Designing a nanobody against a bacterial secretion sorting domain

A loop leucine, nestled among side chains of the starting nanobody, is the landmark of this site on a bacterial secretion system C-terminal sorting domain-containing protein. All structures and binding effects here are computed, so experiments might tell a different story.

Target sequence: MYQNYPNPFNPSTTLRYSIPKESVVKLKIYNLLGKEVASLVNNSQPAGVYKYSFDGSNLSSGIYFIYLQAGDFVQTRKMTLLK

Starting nanobody: EVQLVESGGGLVQAGGSLRLSCAASGFTGDVLATYWYRQAPGKEREWVAAILYSDKTDYADSVKGRFTISRDNSKNTVYLQMNSLKPEDTAVYYCNVLEDLGGGEVRFYWGQGTQVTVSS

Folding the sequences together gives this model.
């Protein structure tokens, strides 16, 4: 999973990842308190590169976490919303 | 190697109290937050409480006023004080720790869980 761009962001950013084989993918956003604030993907995806826009207009400034799971692969990155 | 050891679970009568502990070791990066979750039989895992590195805390509405999360940095341990327990608090309680790995990457670690059973 690539670093989101822009970062810091206001109010929108692009999330980008690649998966090497067909997998059940979960792409979720959490706030610093550990609460899920968005679920962008929760389905099977073929191998490829994926790009999603995330809109933080209804969220407070702060640190958020991008959680990616693709089969057994898990990666989490932090991103910063500055309004 | 990161290790999380939960303890303090058990059987207690309704209205009673328990204190859960999550002892953490082996982190090389900064710990940003510690969370407590619980999972009752046949239900999805539920967020219960959080404590941030800044000591800011927050709680699920169902436990506010009854549960208190706290941290002892000298022991690398986070506690969940559970008072006025109800049968609906019966669940496996999980500690979850968030480590900052650097380079924009973070990682969550889960404990094995400790059973809490509240009898009527």
């Amino acid at each position: 999973m690539y670093q989101n761009y822009p970062n810091p962001f206001n109010p929108s950013t692009t999330l980008r990842y690649s998966i090497p084989k067909e997998s059940v993918v979960k792409l979720k956003i959490y706030n610093l308190l550990g609460k899920e604030v968005a679920s962008l993907v929760n389905n099977s995806q073929p191998a490829g590169v994926y790009k999603y826009s995330f809109d933080g207009s209804n969220l407070s400034s702060g640190i958020y976490f991008i959680y990616l799971q693709a089969g057994d692969f898990v990666q989490t990155r932090k991103m910063t919303l500055l309004k | 190697e990161v290790q999380l050891v939960e303890s303090g679970g058990g059987l207690v009568q309704a209205g009673g109290s328990l204190r859960l502990s999550c002892a953490a070791s082996g982190f090389t990066g900064d710990v940003l937050a510690t969370y407590w979750y619980r999972q009752a039989p046949g239900k999805e895992r539920e967020w219960v409480a959080a404590i941030l590195y800044s000591d800011k805390t927050d709680y699920a509405d169902s436990v506010k006023g009854r549960f208190t999360i706290s941290r002892d940095n000298s022991k690398n341990t986070v506690y969940l004080q559970m008072n006025s327990l109800k049968p609906e608090d019966t669940a496996v309680y999980y500690c979850n720790v968030l480590e900052d790995l650097g380079g924009g990457e973070v990682r969550f670690y889960w404990g094995q869980g400790t059973q809490v059973t509240v009898s009527s």

Numbering runs sequentially along each chain, without an antibody scheme. The landmark, target Leu33, lies in a loop spanning Leu32 to Lys35, which the binder meets with CDR1, CDR2 and framework residues. The binder's CDR3 lies against target strands carrying Phe65, Thr76, Arg77 and Lys78. Each design is built on the best design so far and compared with it.

1. Gly104Lys, in CDR3, is predicted to impair binding. The glycine makes a backbone hydrogen bond with target Lys78, whereas the mutant has no reliable placement on the target. A positive side chain may be unwelcome beside target Arg77 and Lys78. The starting design stays.

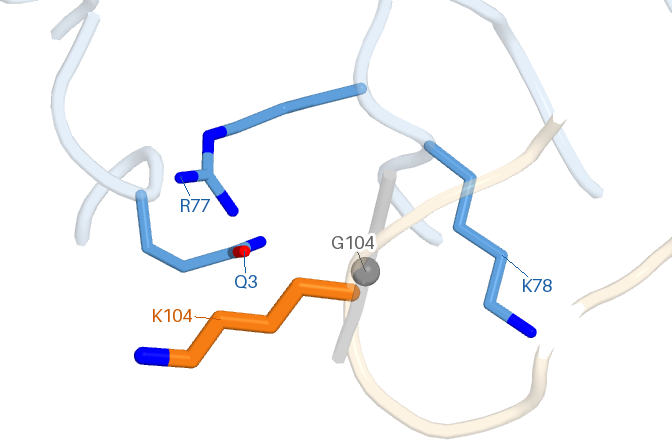
Gly104Lys near target Gln3, Arg77 and Lys78, with the old side chain gray, the new one orange and target residues blue. Throughout, dashed lines are the polar contacts of just the one model drawn; some don't hold up in repeat predictions, and the text doesn't count them.

2. With Tyr35Lys, in CDR1, predicted affinity falls sharply. The tyrosine hydrogen-bonds to the backbone of target Leu32 and rests against Leu33 and Gly34. No convincing complex emerges with lysine, whose flexible, charged chain is probably a poor substitute for a ring on this nonpolar patch.

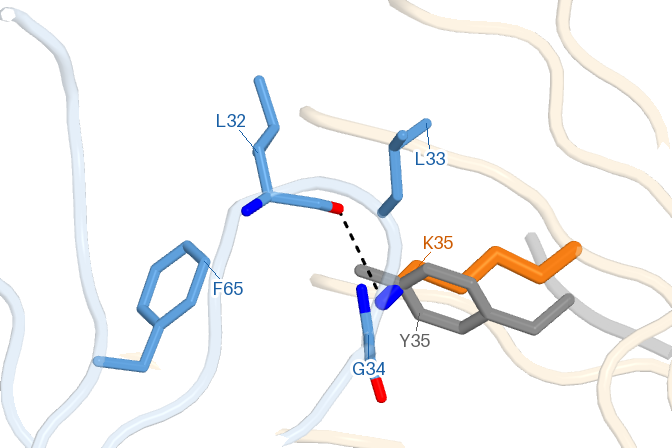
Tyr35Lys with target Leu32, Leu33, Gly34 and Phe65.

3. Leu32Phe/Asp58Glu/Val106Ile is predicted to destabilize the complex. Binder Leu32 has no steady contact beforehand, Asp58 in CDR2 forms a salt bridge with target Lys35, and Val106 in CDR3 lies against target Phe65, Thr76 and Lys78. Each mutation is conservative but adds bulk. The binding mode becomes uncertain, and no single change can be blamed.

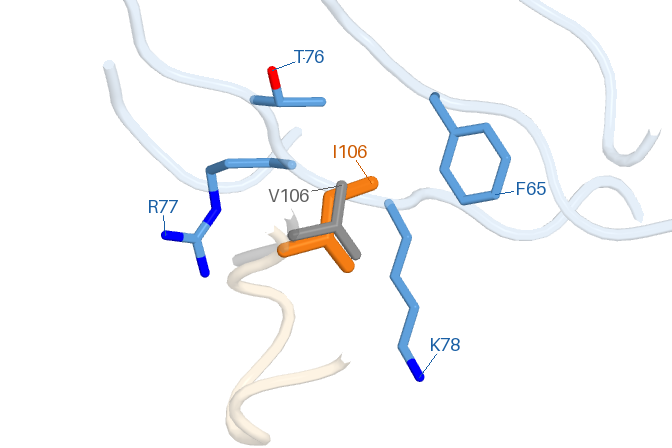
Val106Ile with target Phe65, Thr76, Arg77 and Lys78.

4. Tyr35Ser is predicted to be severely damaging, and leaves no dependable pose. Serine retains a hydroxyl, but is probably too short to reach the backbone of target Leu32 or cover Leu33 as tyrosine does.

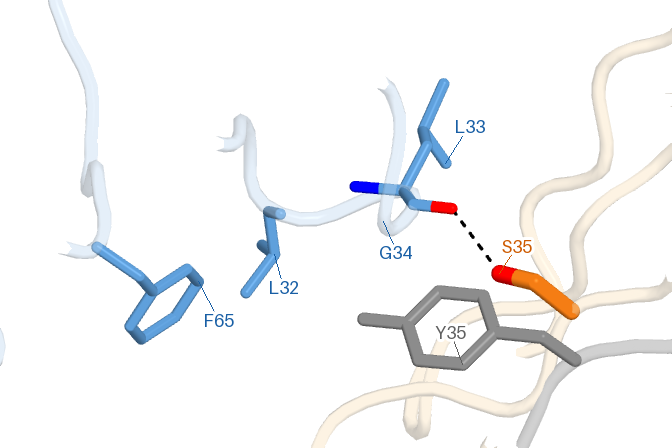
Tyr35Ser with target Leu32, Leu33, Gly34 and Phe65.

5. Predicted affinity falls steeply with Leu32Phe/Asp58Asn/Val106Asp, and the pose is unresolved. Asparagine removes the charge that pairs with target Lys35, while aspartate puts a charge where valine meets target Phe65. Either could be costly, but their effects cannot be separated from each other or from that of the binder's new Phe32.

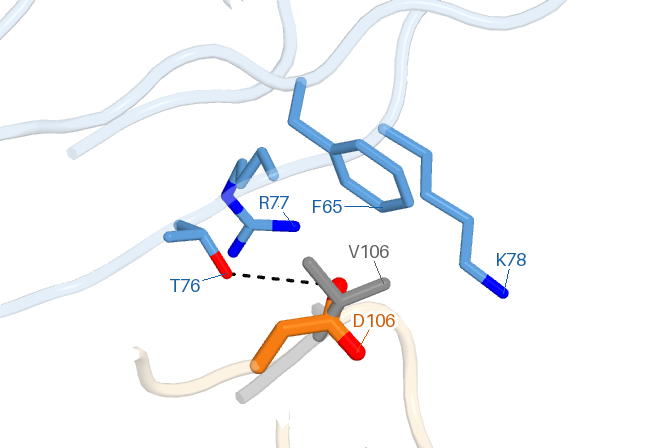
Val106Asp with target Phe65, Thr76, Arg77 and Lys78.

6. Tyr35Phe is predicted to impair binding greatly, with no trustworthy pose. Phenylalanine keeps the ring and lacks only the hydroxyl, which points to the hydrogen bond with target Leu32 as important. Taken with the serine result, this suggests that the position needs both the hydroxyl and the ring that holds it in place.

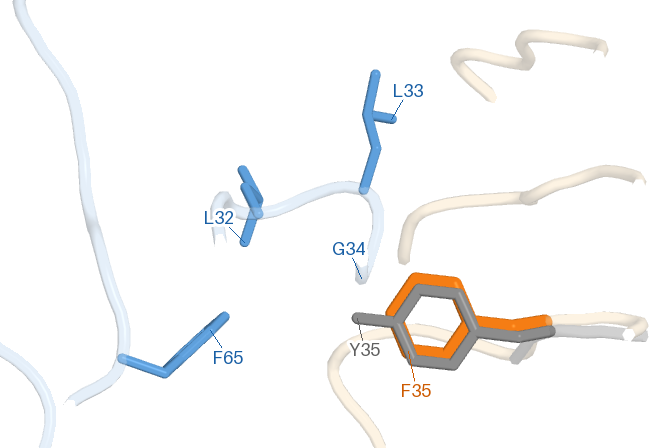
Tyr35Phe with target Leu32, Leu33, Gly34 and Phe65.

7. Leu52Trp, in CDR2, is predicted to destabilize the complex strongly. The original leucine sits against target Leu32 and Leu33, while the mutant finds no clear placement. Although tryptophan is hydrophobic, its large ring may simply not fit.

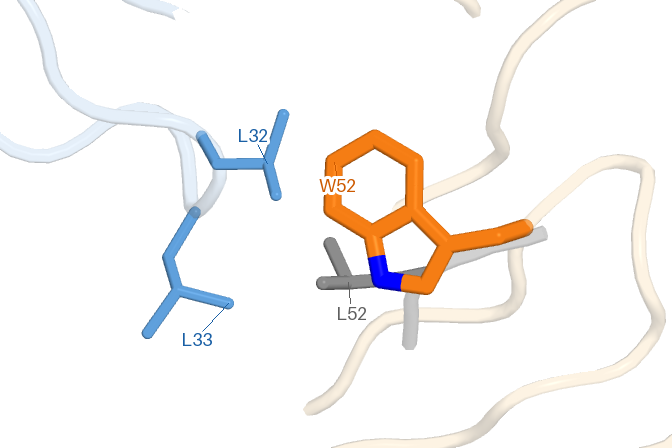
Leu52Trp beside target Leu32 and Leu33.

8. Leu52Asp is predicted to improve binding, and this becomes the best design so far. Aspartate still contacts both target leucines, and binder Ala33 and Tyr53 now settle against target Leu32. Two hydrogen bonds disappear, from binder Tyr37 to the backbone of target Gly34 and between the backbones of binder Val106 and target Thr76. A compact side chain may let its neighbors approach, though the contacts do not explain why a charge suits this nonpolar spot.

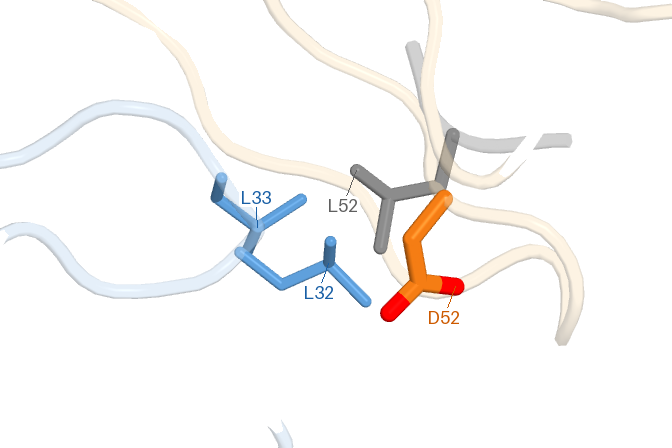
Leu52Asp beside target Leu32 and Leu33.

9. Lys56Arg, in CDR2, is predicted to be tolerated, with essentially no change. Lysine leans on target Leu33, whereas arginine only grazes it, so that contact seems to matter little. The mutation is not kept.

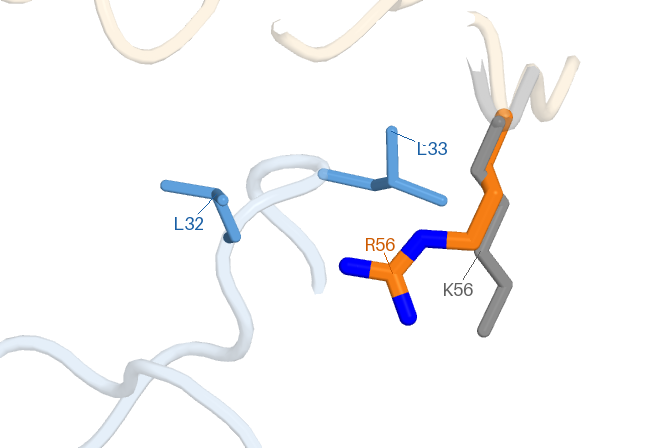
Lys56Arg near target Leu32 and Leu33.

10. With Gly103Asp, in CDR3, predicted affinity holds about level. Both residues hydrogen-bond to target Arg77 through their own backbone, and the added carboxylate gains no salt bridge. Glycine stays in the best design so far.

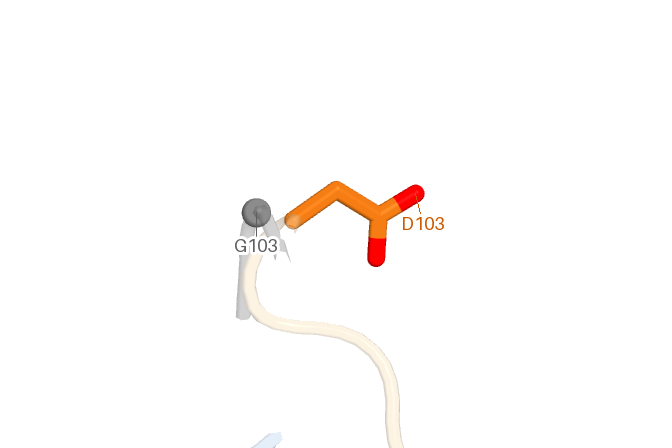
Gly103Asp, with no target residue close enough to be drawn.

11. Ala33Trp/Asp52Gly/Asp58Met is predicted to be highly damaging, and gives no credible pose. Tryptophan could crowd target Leu32, glycine has no side chain to offer the two target leucines, and methionine cannot form the salt bridge with target Lys35. Any of these could contribute.

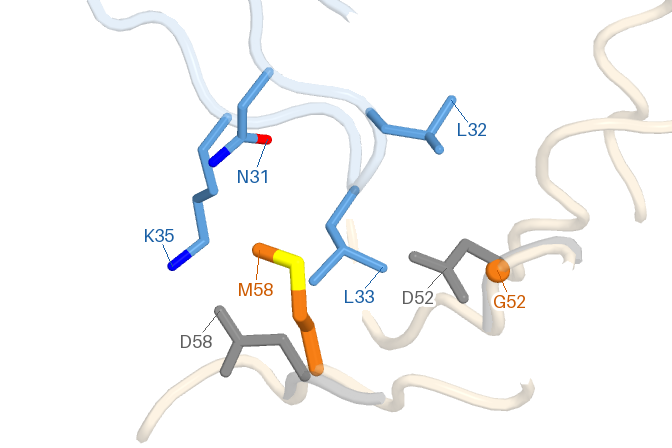
Asp58Met and Asp52Gly laid onto the earlier design's pose, with target Asn31, Leu32, Leu33 and Lys35.

12. For Leu32Val/Asp52Gln/Gly104Ile, predicted affinity falls a long way and the placement becomes unreliable. Binder Leu32 only brushes the target beforehand. Glutamine lengthens the side chain facing the target leucines, and branched isoleucine may restrict the backbone that bonds to target Lys78. The individual costs remain unknown.

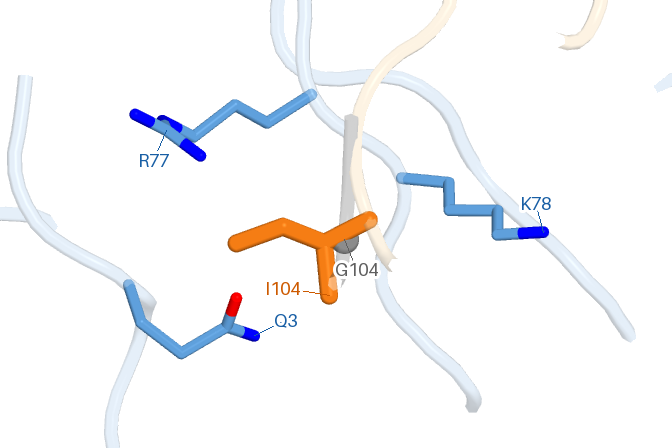
Gly104Ile near target Gln3, Arg77 and Lys78.

13. Ile51Pro, in CDR2, is predicted to impair binding severely, leaving no well-defined complex. The isoleucine hardly meets target Leu33, so lost contact is an unlikely explanation. Proline lacks a backbone NH and may distort the segment that positions binder Ala50 and Asp52.

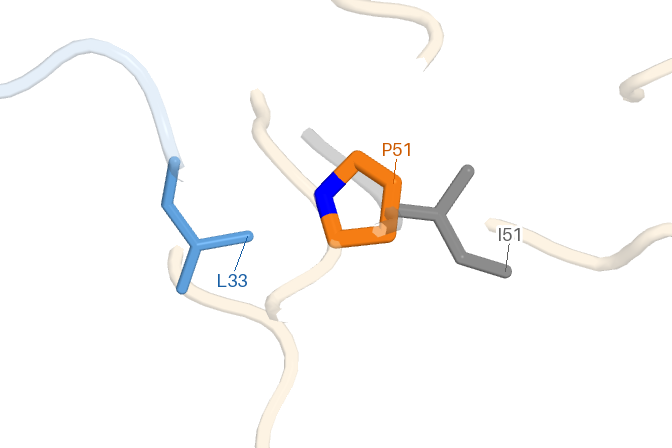
Ile51Pro laid onto the earlier design's pose, near target Leu33.

14. Lys56Arg/Leu98Ser/Glu105Arg is predicted to be advantageous, and all three mutations join Leu52Asp in the best design so far. Arg56 only skims the target leucines. In CDR3, Ser98 gives up most of leucine's contact with target Phe65, and Arg105, like the glutamate before it, scarcely reaches target Arg77. These contacts do not explain the gain. Lys56Arg alone was neutral, hinting that the CDR3 changes are involved, but neither is tested separately.

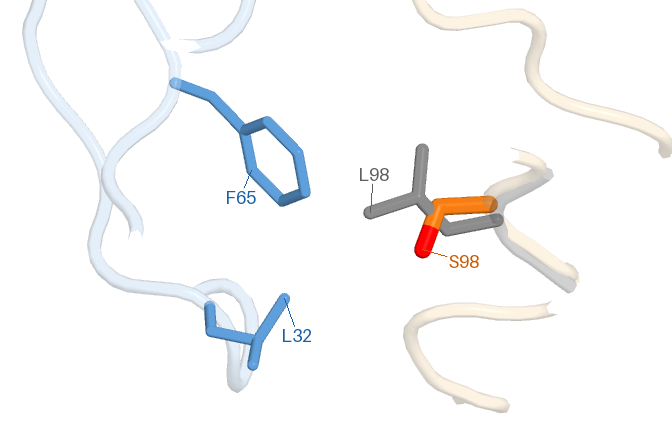
Leu98Ser with target Leu32 and Phe65.

15. Leu32Met/Tyr35Asn/Thr57Asp is predicted to destabilize the complex greatly, with no reliable pose. Binder Leu32 by now rests on target Phe65, while Thr57 in CDR2 is only marginally in touch with target Leu33. Losing Tyr35 and its hold on the target loop is the likeliest cause, given the single mutations there, though the other two may add to it.

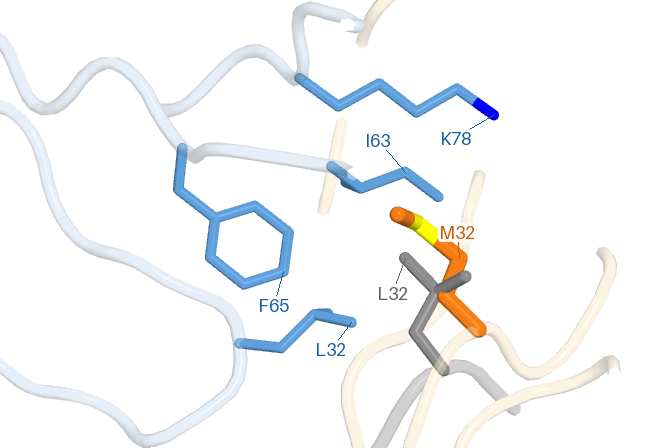
Binder Leu32Met with target Leu32, Ile63, Phe65 and Lys78.

16. With Gly103Asp on the current background, predicted affinity rises, and the mutation is kept. Its backbone hydrogen bond to target Arg77 persists, and binder Val106 recovers its backbone bond with target Thr76. Aspartate may steady CDR3 or complement the positive charge nearby, although it forms no salt bridge with the target. The same mutation was neutral in design 10, so its value appears to depend on the surrounding sequence.

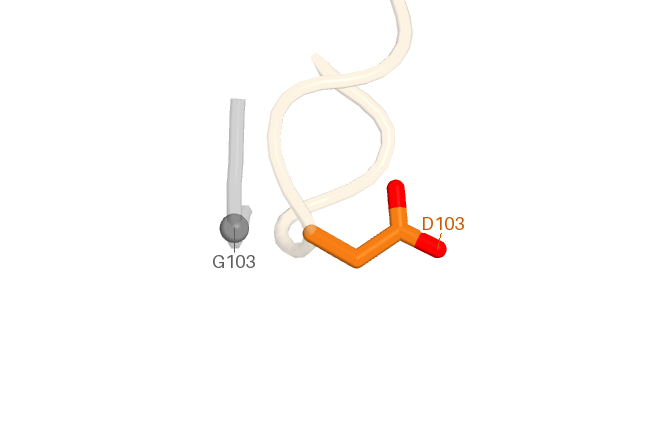
Gly103Asp on the updated binder, with no target residue near enough to be shown.

17. Arg56Lys/Asp58His/Gly104Lys is predicted to be very damaging. Position 56 still only grazes target Leu33. His58 keeps its contact with that leucine but loses the salt bridge to target Lys35. Lys104 retains the backbone bond with target Lys78 and reaches Gln3. Meanwhile, binder Val106 gains contact with target Arg77, losing its packing against Lys78 and its hydrogen bond with Thr76. The missing salt bridge and altered CDR3 contacts are both plausible causes, and the mutations are dropped.

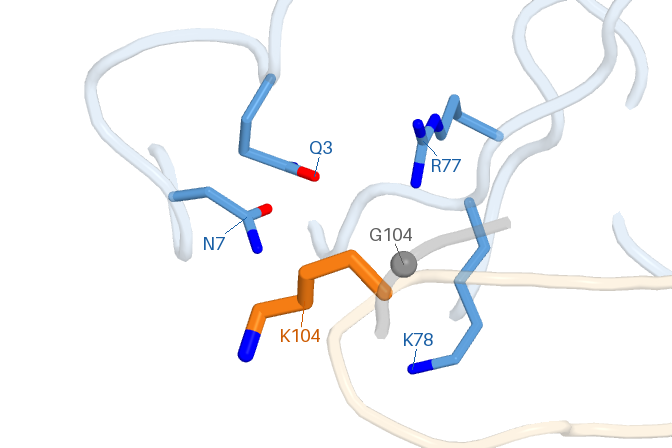
Gly104Lys with target Gln3, Asn7, Arg77 and Lys78.

The best design overall is design 16, carrying Leu52Asp/Lys56Arg/Leu98Ser/Gly103Asp/Glu105Arg. It is predicted to bind far better than the starting nanobody, and its interface is modelled with confidence.

Final sequence: EVQLVESGGGLVQAGGSLRLSCAASGFTGDVLATYWYRQAPGKEREWVAAIDYSDRTDYADSVKGRFTISRDNSKNTVYLQMNSLKPEDTAVYYCNVSEDLGDGRVRFYWGQGTQVTVSS

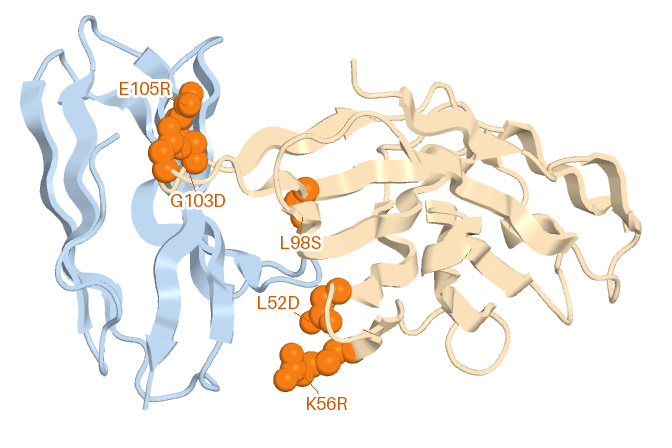
The final complex, with the target pale blue, the binder pale orange and side chains that differ from the start as orange spheres.

The predictions favor a binder that grips both the target's leucine loop and the nearby strands. At the loop, the clearest preference is for binder Tyr35, with a ring against target Leu33 and Gly34 and a hydroxyl for the backbone of target Leu32. Binder Trp47, Ala50 and Tyr53 complete this patch. Position 52 does best with compact aspartate, and Asp58 supplies a negative partner for target Lys35, although it was only ever replaced alongside other mutations.

At the strands, the favored binder lays hydrophobic Leu32, Val106 and Phe108 against target Phe65 and pairs Asp100 with target Lys78. Its Asp103, Gly104 and Val106 make backbone hydrogen bonds to target Arg77, Lys78 and Thr76, respectively. Binder Ser98 and Arg105 accompany a predicted gain without an evident contact role. The predictions argue against replacing Tyr35, putting tryptophan at 52 or proline at 51, and introducing a large side chain at 104.